# An antibody Fv against the RecO N-terminal domain

The target was the DNA replication/recombination mediator RecO N-terminal domain-containing protein from Actinomycetota.

Target sequence: MPPYSARALVLRKTKLGETDLILTLLAEDGRQLRAVARGARKPGSRFGARLEPGAVGDLLLHTGRTLDHVT

Starting binder, each chain numbered sequentially: VH: QVQLQQSGAELVRPGTSVKMSCKAAGYIFHKERMGWIKQRPGHGLEWIGDIILTSGKTNYNEKFKVKATLTADTSSVTAYMQLSSLTSEDSAIYYCTRSAIPEFGYWGQGTLVTVSA VL: DIVMTQSPSSLAMSVGQKVTLSCKSSQSLLESYTKLDYLAWYQQKPGQSPKMLVYFASNRKSGVPDRFIGSGSGTDFTLTISSVQAEDLADYFCQQDVTTPTTFGAGTKLELK

The structures, and every verdict on binding, were computed rather than measured.

## CDR-H3 and the light-chain loops

The first trial combined heavy-chain I101L and E103D with light-chain Y33I. Ile101 had grazed target Thr66, while Glu103 hydrogen-bonded to target Thr14 and formed a salt bridge with Arg34. Tyr33 had touched target Met1, His62 and His69. The predicted consequence was improved binding, and this became the running best.

Leu101 now rested on target Leu67, Ile33 lay against target His62 and Gly64, and the shorter Asp103 had no steady partner. Light-chain Tyr38 also engaged target Arg65 and Thr66. A closer fit along that loop may have helped, though I couldn't credit any single replacement.

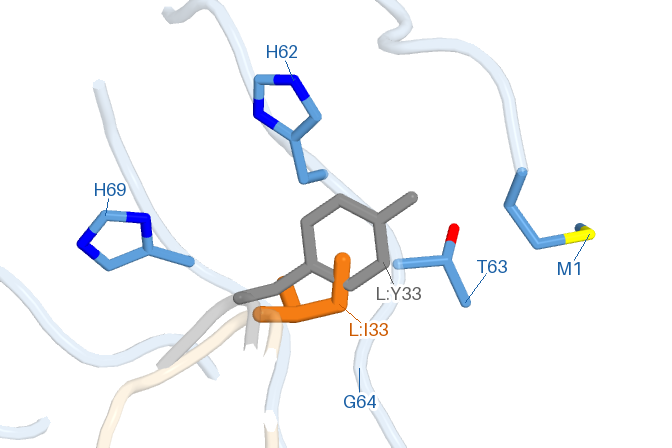
Light-chain Y33I, with the old side chain gray, the new one orange, and target Met1, His62, Gly64 and His69 blue. The close-ups each come from a single predicted structure, whose polar contacts are dashed; the discussion ignores those that don't recur across predictions.

Next came heavy-chain P102D with light-chain I33Q and L36I. Pro102 had brushed target Arg34, Ile33 had covered target His62 and Gly64, and Leu36 had met target Leu16. With these replacements, predicted affinity fell. No reliable pose emerged, so I could only suspect that added polarity or altered shape spoiled the packing.

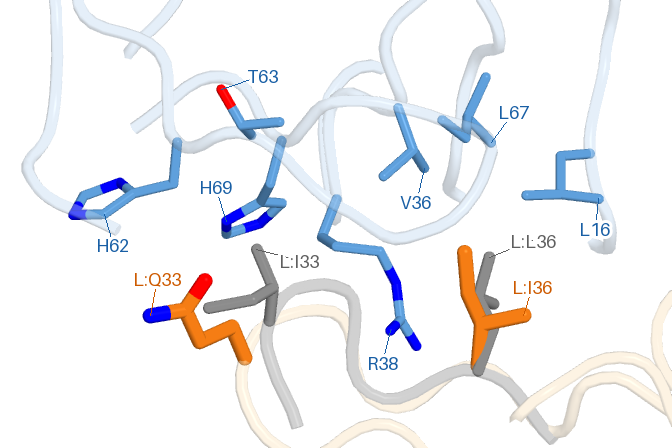
Light-chain I33Q and L36I, laid onto the earlier pose beside target Leu16, Val36 and His62.

Light-chain T34E was tried alone. The threonine had nestled against target Val36 and Leu67, its backbone hydrogen-bonded to Arg38. Judged against the running best, the variant's modelled hold was looser. Its placement was uncertain, but a long, charged side chain plausibly suited that greasy patch poorly.

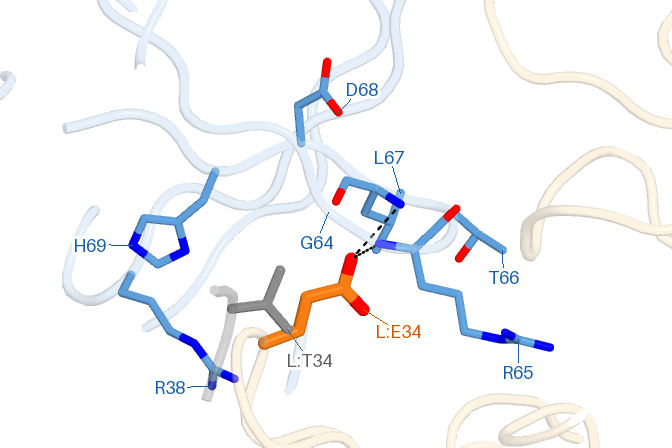
Light-chain T34E near target Arg38, Leu67 and Asp68.

The following trial joined heavy-chain L101Q to light-chain T34Y and T99Y. Leu101 and Thr34 had shared target Leu67, and Thr99 had skimmed target Arg65. If I had to sum up the prediction in a word, it'd be worse. There was no dependable pose to inspect; perhaps tyrosine, like glutamate, was too large for Thr34's place.

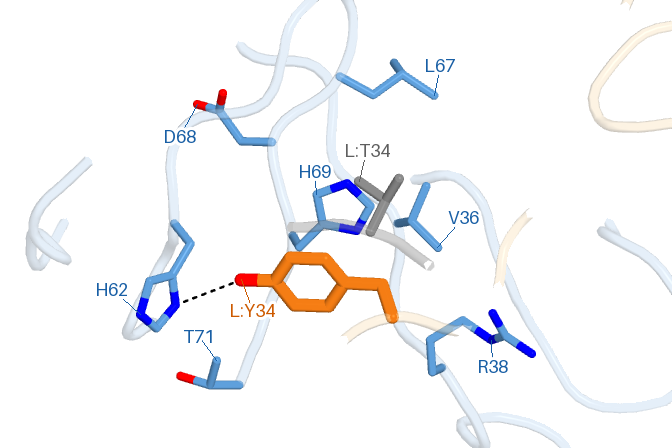
Light-chain T34Y near target Val36, Arg38 and Leu67.

Heavy-chain L101R then accompanied light-chain T99Y and T100P. Leu101 had leaned on target Leu67; Thr99 had grazed target Arg65, and Thr100 had hydrogen-bonded to it. Given these replacements, predicted binding dropped sharply. The complex could not be placed with confidence. Arginine may have been unwelcome near target Arg34, and proline had no hydroxyl to offer Arg65.

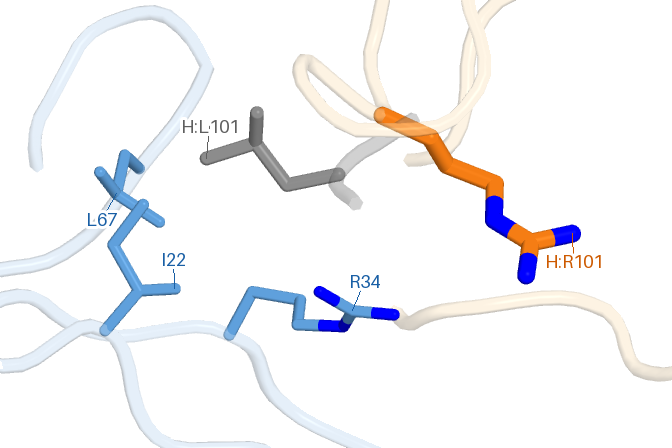
Heavy-chain L101R near target Ile22, Arg34 and Leu67.

## CDR-H1 and the target strand around Gln32

Let me turn to heavy-chain F29Y and H30D, made with light-chain K35W. Phe29 had lain across target Gln32, Leu33 and Arg34, His30 had contacted target Arg31 and the Gln32 backbone, and Lys35 had brushed target Arg38. Computed against the running best, the outcome was positive for binding, and all three were carried forward.

Tyr29 stayed on target Gln32 and Arg34, Asp30 sat against target Arg31, and Trp35 only skimmed target Arg38 and His69. Light-chain Tyr38 gained a hydrogen bond to the backbone of target Thr66. A hydroxyl or an acid might have suited this arginine-rich strand, but the trial didn't separate the contributions.

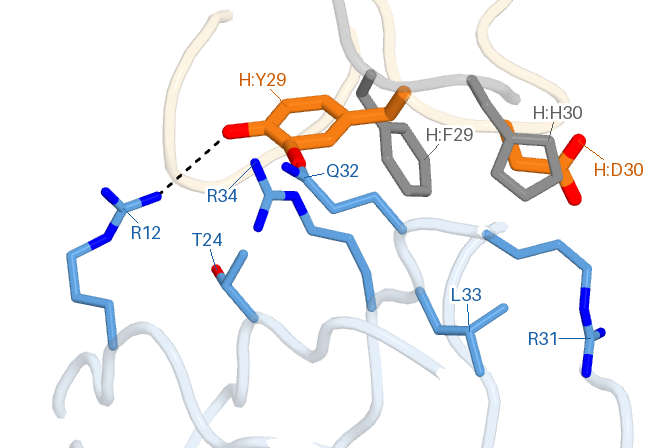
Heavy-chain F29Y and H30D beside target Arg12, Arg31, Gln32 and Arg34.

Then came heavy-chain Y29F and P102T with light-chain I33Y. Tyr29 had covered target Gln32 and Arg34, Pro102 had grazed target Ile22 and Arg34, and Ile33 had followed target His62 through Gly64. The consequence for predicted binding was a large loss.

Phe29 kept the same partners, Thr102 reached target Thr66 and Leu67, and Tyr33 hydrogen-bonded to target His62. However, light-chain Glu31, Thr34 and Tyr38 all lost contacts along the target's Arg65–Leu67 stretch, which may have outweighed the gains.

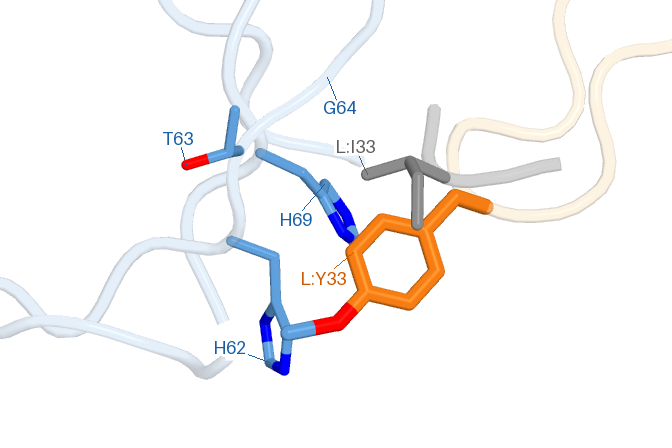
Light-chain I33Y beside target His62, Gly64 and His69.

Another trial combined heavy-chain Y27D and Y29F with light-chain W35K. Tyr27 had both pressed against and hydrogen-bonded to target Gln32, which Tyr29 also touched; Trp35 had made only glancing contacts. With this set, expected affinity fell. Asp27 scarcely reached target Gln32, Phe29 added target Thr24, and Lys35 remained peripheral. Losing Tyr27's grip was one plausible cause.

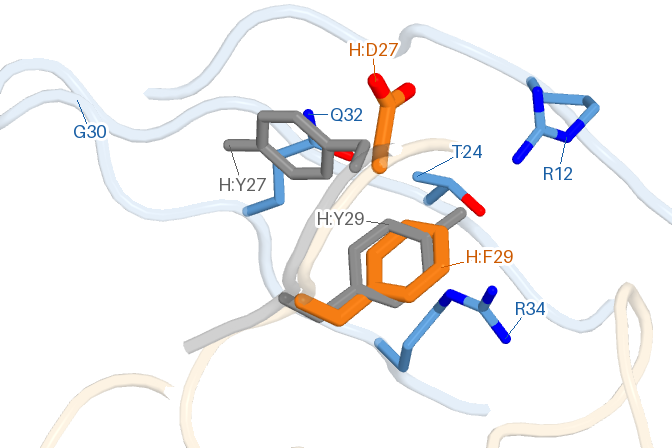
Heavy-chain Y29F and Y27D near target Thr24, Gln32 and Arg34.

Heavy-chain Y27M and Y29S came with light-chain Y38G. The heavy-chain tyrosines had shared target Gln32, while Tyr38 had held target Arg65 and Thr66. Compared with the running best, the modelled hold was far looser. Met27 and Ser29 still met target Gln32, but Ser29 missed Arg34, and Gly38 had no lasting contact. Stripping these rings probably removed too much packing surface.

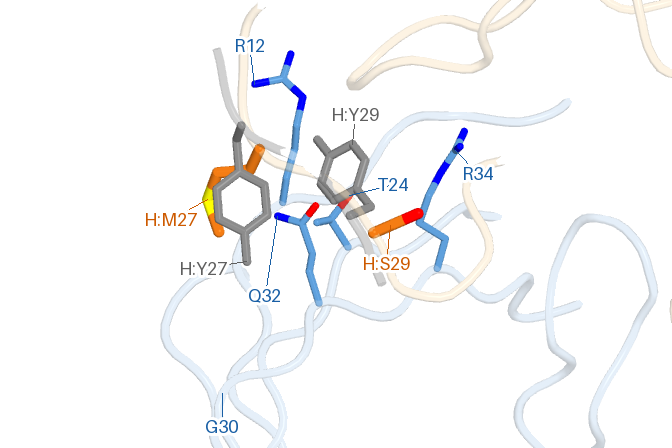
Heavy-chain Y29S and Y27M near target Gln32 and Arg34.

## Target Leu67 and Arg31

Light-chain F56Y added a hydroxyl to a ring that had rested on target Leu67. In a word, predicted binding was worse, and by a lot. Tyr56 still touched Leu67, but light-chain Glu31 and Tyr38 lost their packing against target Arg65, and Tyr38 lost its bond to the Thr66 backbone. I inferred that the hydroxyl fitted this hydrophobic spot badly and disturbed the neighboring loop.

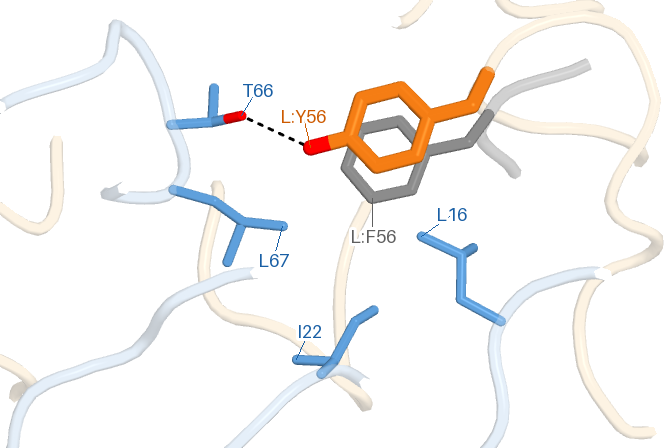
Light-chain F56Y among target Leu16, Ile22, Thr66 and Leu67.

Heavy-chain D30H restored histidine where aspartate had touched target Arg31. Given that replacement, computed binding stayed about level, and the running best kept Asp30. His30 contacted target Arg31 and Gln32. The negative charge therefore seemed dispensable, suggesting that the earlier gain owed more to heavy-chain Tyr29, light-chain Trp35, or both.

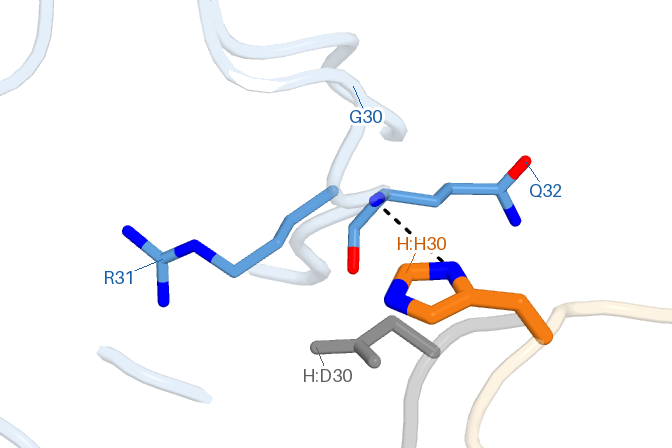
Heavy-chain D30H near target Gly30, Arg31 and Gln32, with the old binder laid onto the new pose.

Heavy-chain Y27F, D30E and L101I followed. Tyr27 had hydrogen-bonded to target Gln32, Asp30 had met target Arg31, and Leu101's backbone had bonded to target Arg34. Against the running best, the computed outcome was negative for binding. Phe27 kept its packing without the hydrogen bond, Glu30 added contacts with target Leu33 and the Gln32 backbone, and Ile101 merely grazed target Arg34. Either lost bond could have mattered.

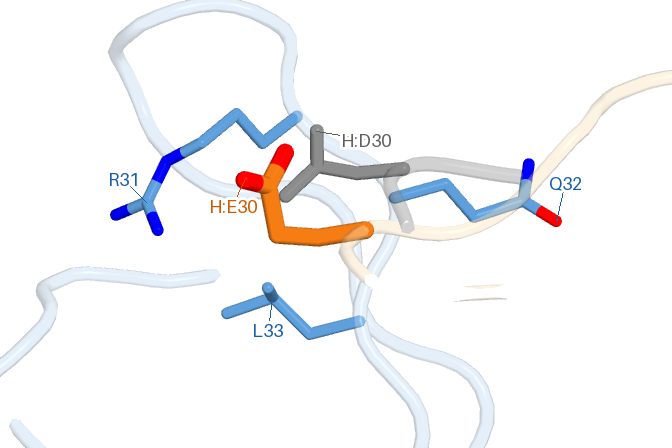
Heavy-chain D30E beside target Arg31, Gln32 and Leu33.

Heavy-chain D30Q put a neutral amide in place of the acid beside target Arg31. As for the predicted consequence, binding roughly held, and Asp30 stayed. Gln30 found no steady partner, and heavy-chain Tyr27 lost its packing against target Gln32. Position 30 apparently contributed little.

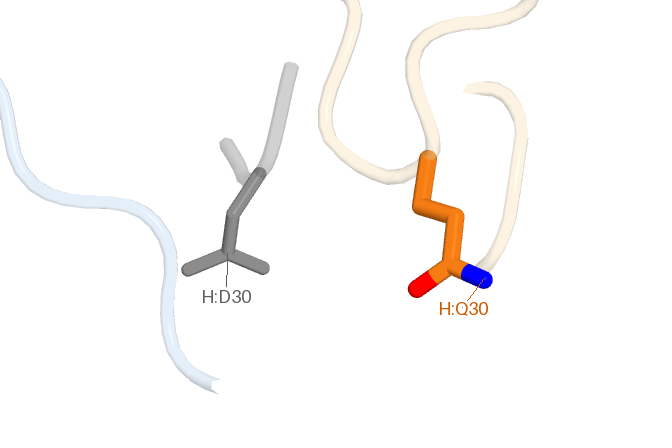
Heavy-chain D30Q, with the old binder laid onto the new pose and no target residue close enough to draw.

## Target Arg34 and the Arg65–Leu67 loop

Next were heavy-chain Y29D and P102Y with light-chain N59Y. Tyr29 had spanned target Gln32 and Arg34, Pro102 had skimmed target Ile22 and Arg34, and Asn59 had touched target Leu16 and hydrogen-bonded to the Gly17 backbone. With these replacements, predicted affinity fell steeply.

Asp29 formed a salt bridge with target Arg34, and Tyr102 spread over target Ile22, Arg34 and Leu67. But Tyr59 lost the backbone bond, and heavy-chain positions 27 and 29 no longer lay against target Gln32. The new contacts evidently did not make up for the old.

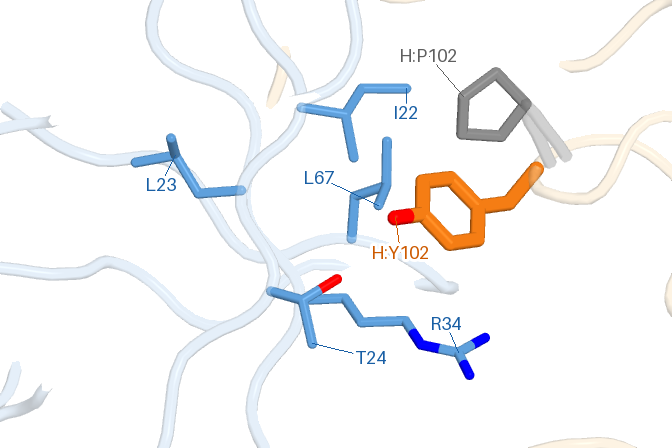
Heavy-chain P102Y near target Ile22, Arg34 and Leu67, with the old binder laid onto the new pose.

Heavy-chain F104T changed a residue that had made no consistent contact with the target. Judged against the running best, the variant's predicted hold was firmer, and the replacement was kept.

Thr104 itself only brushed target Arg34. Heavy-chain Asp30 reached target Leu33 and Leu101 reached target Thr66, although light-chain Tyr38 lost a hydrogen bond and heavy-chain Arg33 approached the like-charged target Arg65. The contacts didn't clearly explain the gain; perhaps a smaller side chain let CDR-H3 settle.

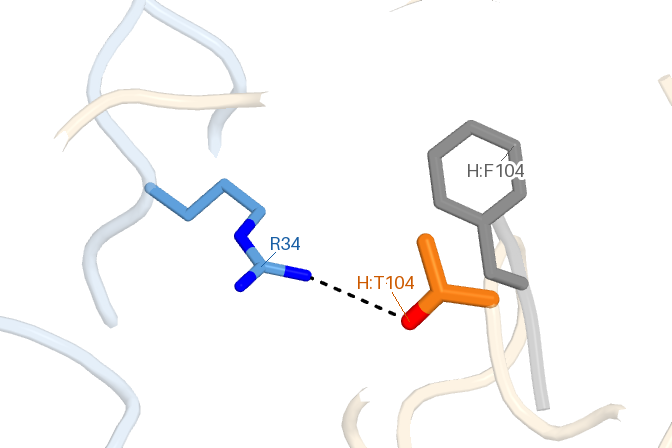
Heavy-chain F104T beside target Arg34.

Light-chain Y38F, F56W and D97T came together. Tyr38 had hydrogen-bonded to the backbone of target Thr66 and Leu67, Phe56 had leaned on Leu67, and Asp97 had formed a salt bridge with target Arg65. My summary of the prediction: much worse. No trustworthy pose remained. Removing a hydroxyl and a charge while enlarging a ring may have undone the grip on this loop.

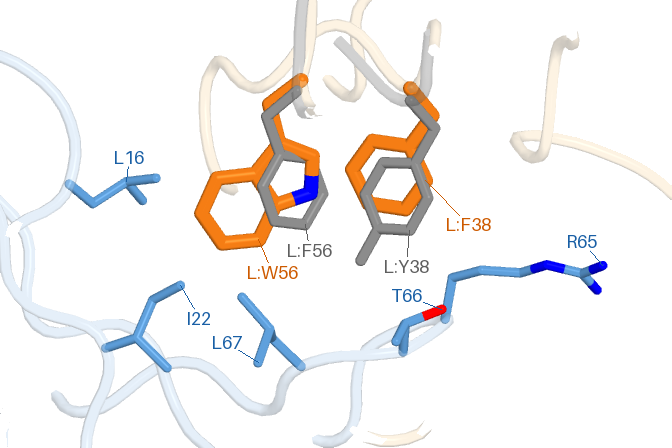
Light-chain F56W and Y38F, laid onto the earlier pose beside target Arg65, Thr66 and Leu67.

Light-chain F56Y was also tried in the design carrying heavy-chain Thr104, where Phe56 still sat on target Leu67. Given that replacement, modelled binding dropped sharply. Tyr56 kept the contact, but light-chain Glu31 let go of target Arg65, and Tyr38 lost its bond to the target's Thr66 backbone. Again, the hydroxyl seemed to act through its neighbors.

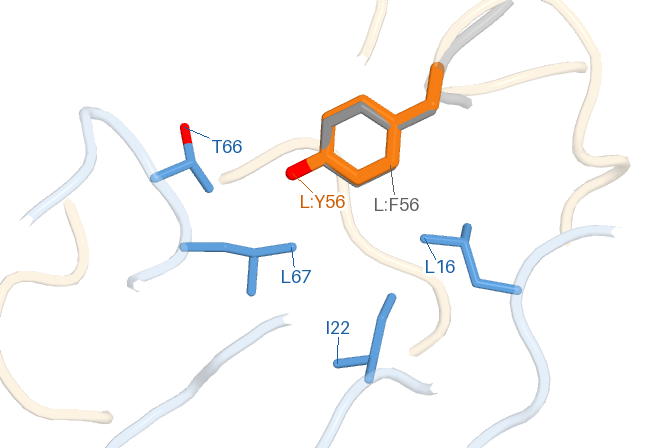
Light-chain F56Y beside target Leu16, Ile22, Thr66 and Leu67.

## The whole interface

The overall best carried heavy-chain F29Y, H30D, I101L, E103D and F104T, with light-chain Y33I and K35W. It was predicted to bind far better than the start, through a confidently modelled interface.

Final sequence: VH: QVQLQQSGAELVRPGTSVKMSCKAAGYIYDKERMGWIKQRPGHGLEWIGDIILTSGKTNYNEKFKVKATLTADTSSVTAYMQLSSLTSEDSAIYYCTRSALPDTGYWGQGTLVTVSA VL: DIVMTQSPSSLAMSVGQKVTLSCKSSQSLLESITWLDYLAWYQQKPGQSPKMLVYFASNRKSGVPDRFIGSGSGTDFTLTISSVQAEDLADYFCQQDVTTPTTFGAGTKLELK

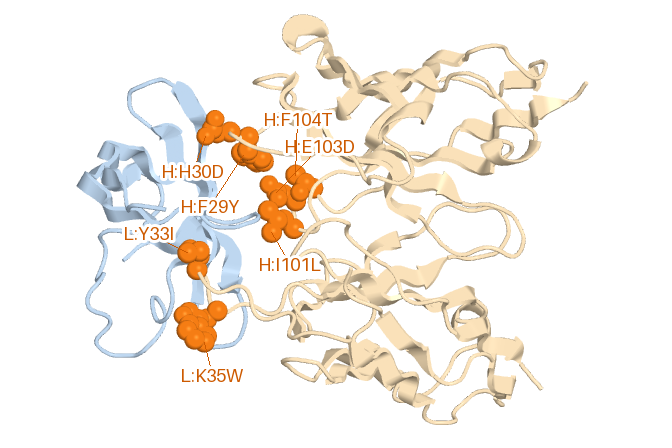
The final complex, with the target pale blue, the binder pale orange and side chains differing from the start as orange spheres.

So what did this target want? The predictions favored a close grip on its Arg65–Leu67 loop: light-chain Tyr38 for backbone hydrogen bonds, light-chain Asp97 for a salt bridge, and nonpolar light-chain Phe56 and heavy-chain Leu101 against Leu67. Nearby, they favored compact light-chain Ile33 and Thr34.

Along the target's Gln32–Arg34 strand, they favored heavy-chain tyrosines at 27 and 29, the latter ultimately hydrogen-bonding to target Arg12, and threonine over phenylalanine at heavy-chain 104. Heavy-chain position 30 tolerated aspartate, histidine or glutamine.

Many of those preferences came from grouped replacements. The clearest things to avoid, each predicted to weaken binding on its own, were glutamate at light-chain 34 and tyrosine at light-chain 56.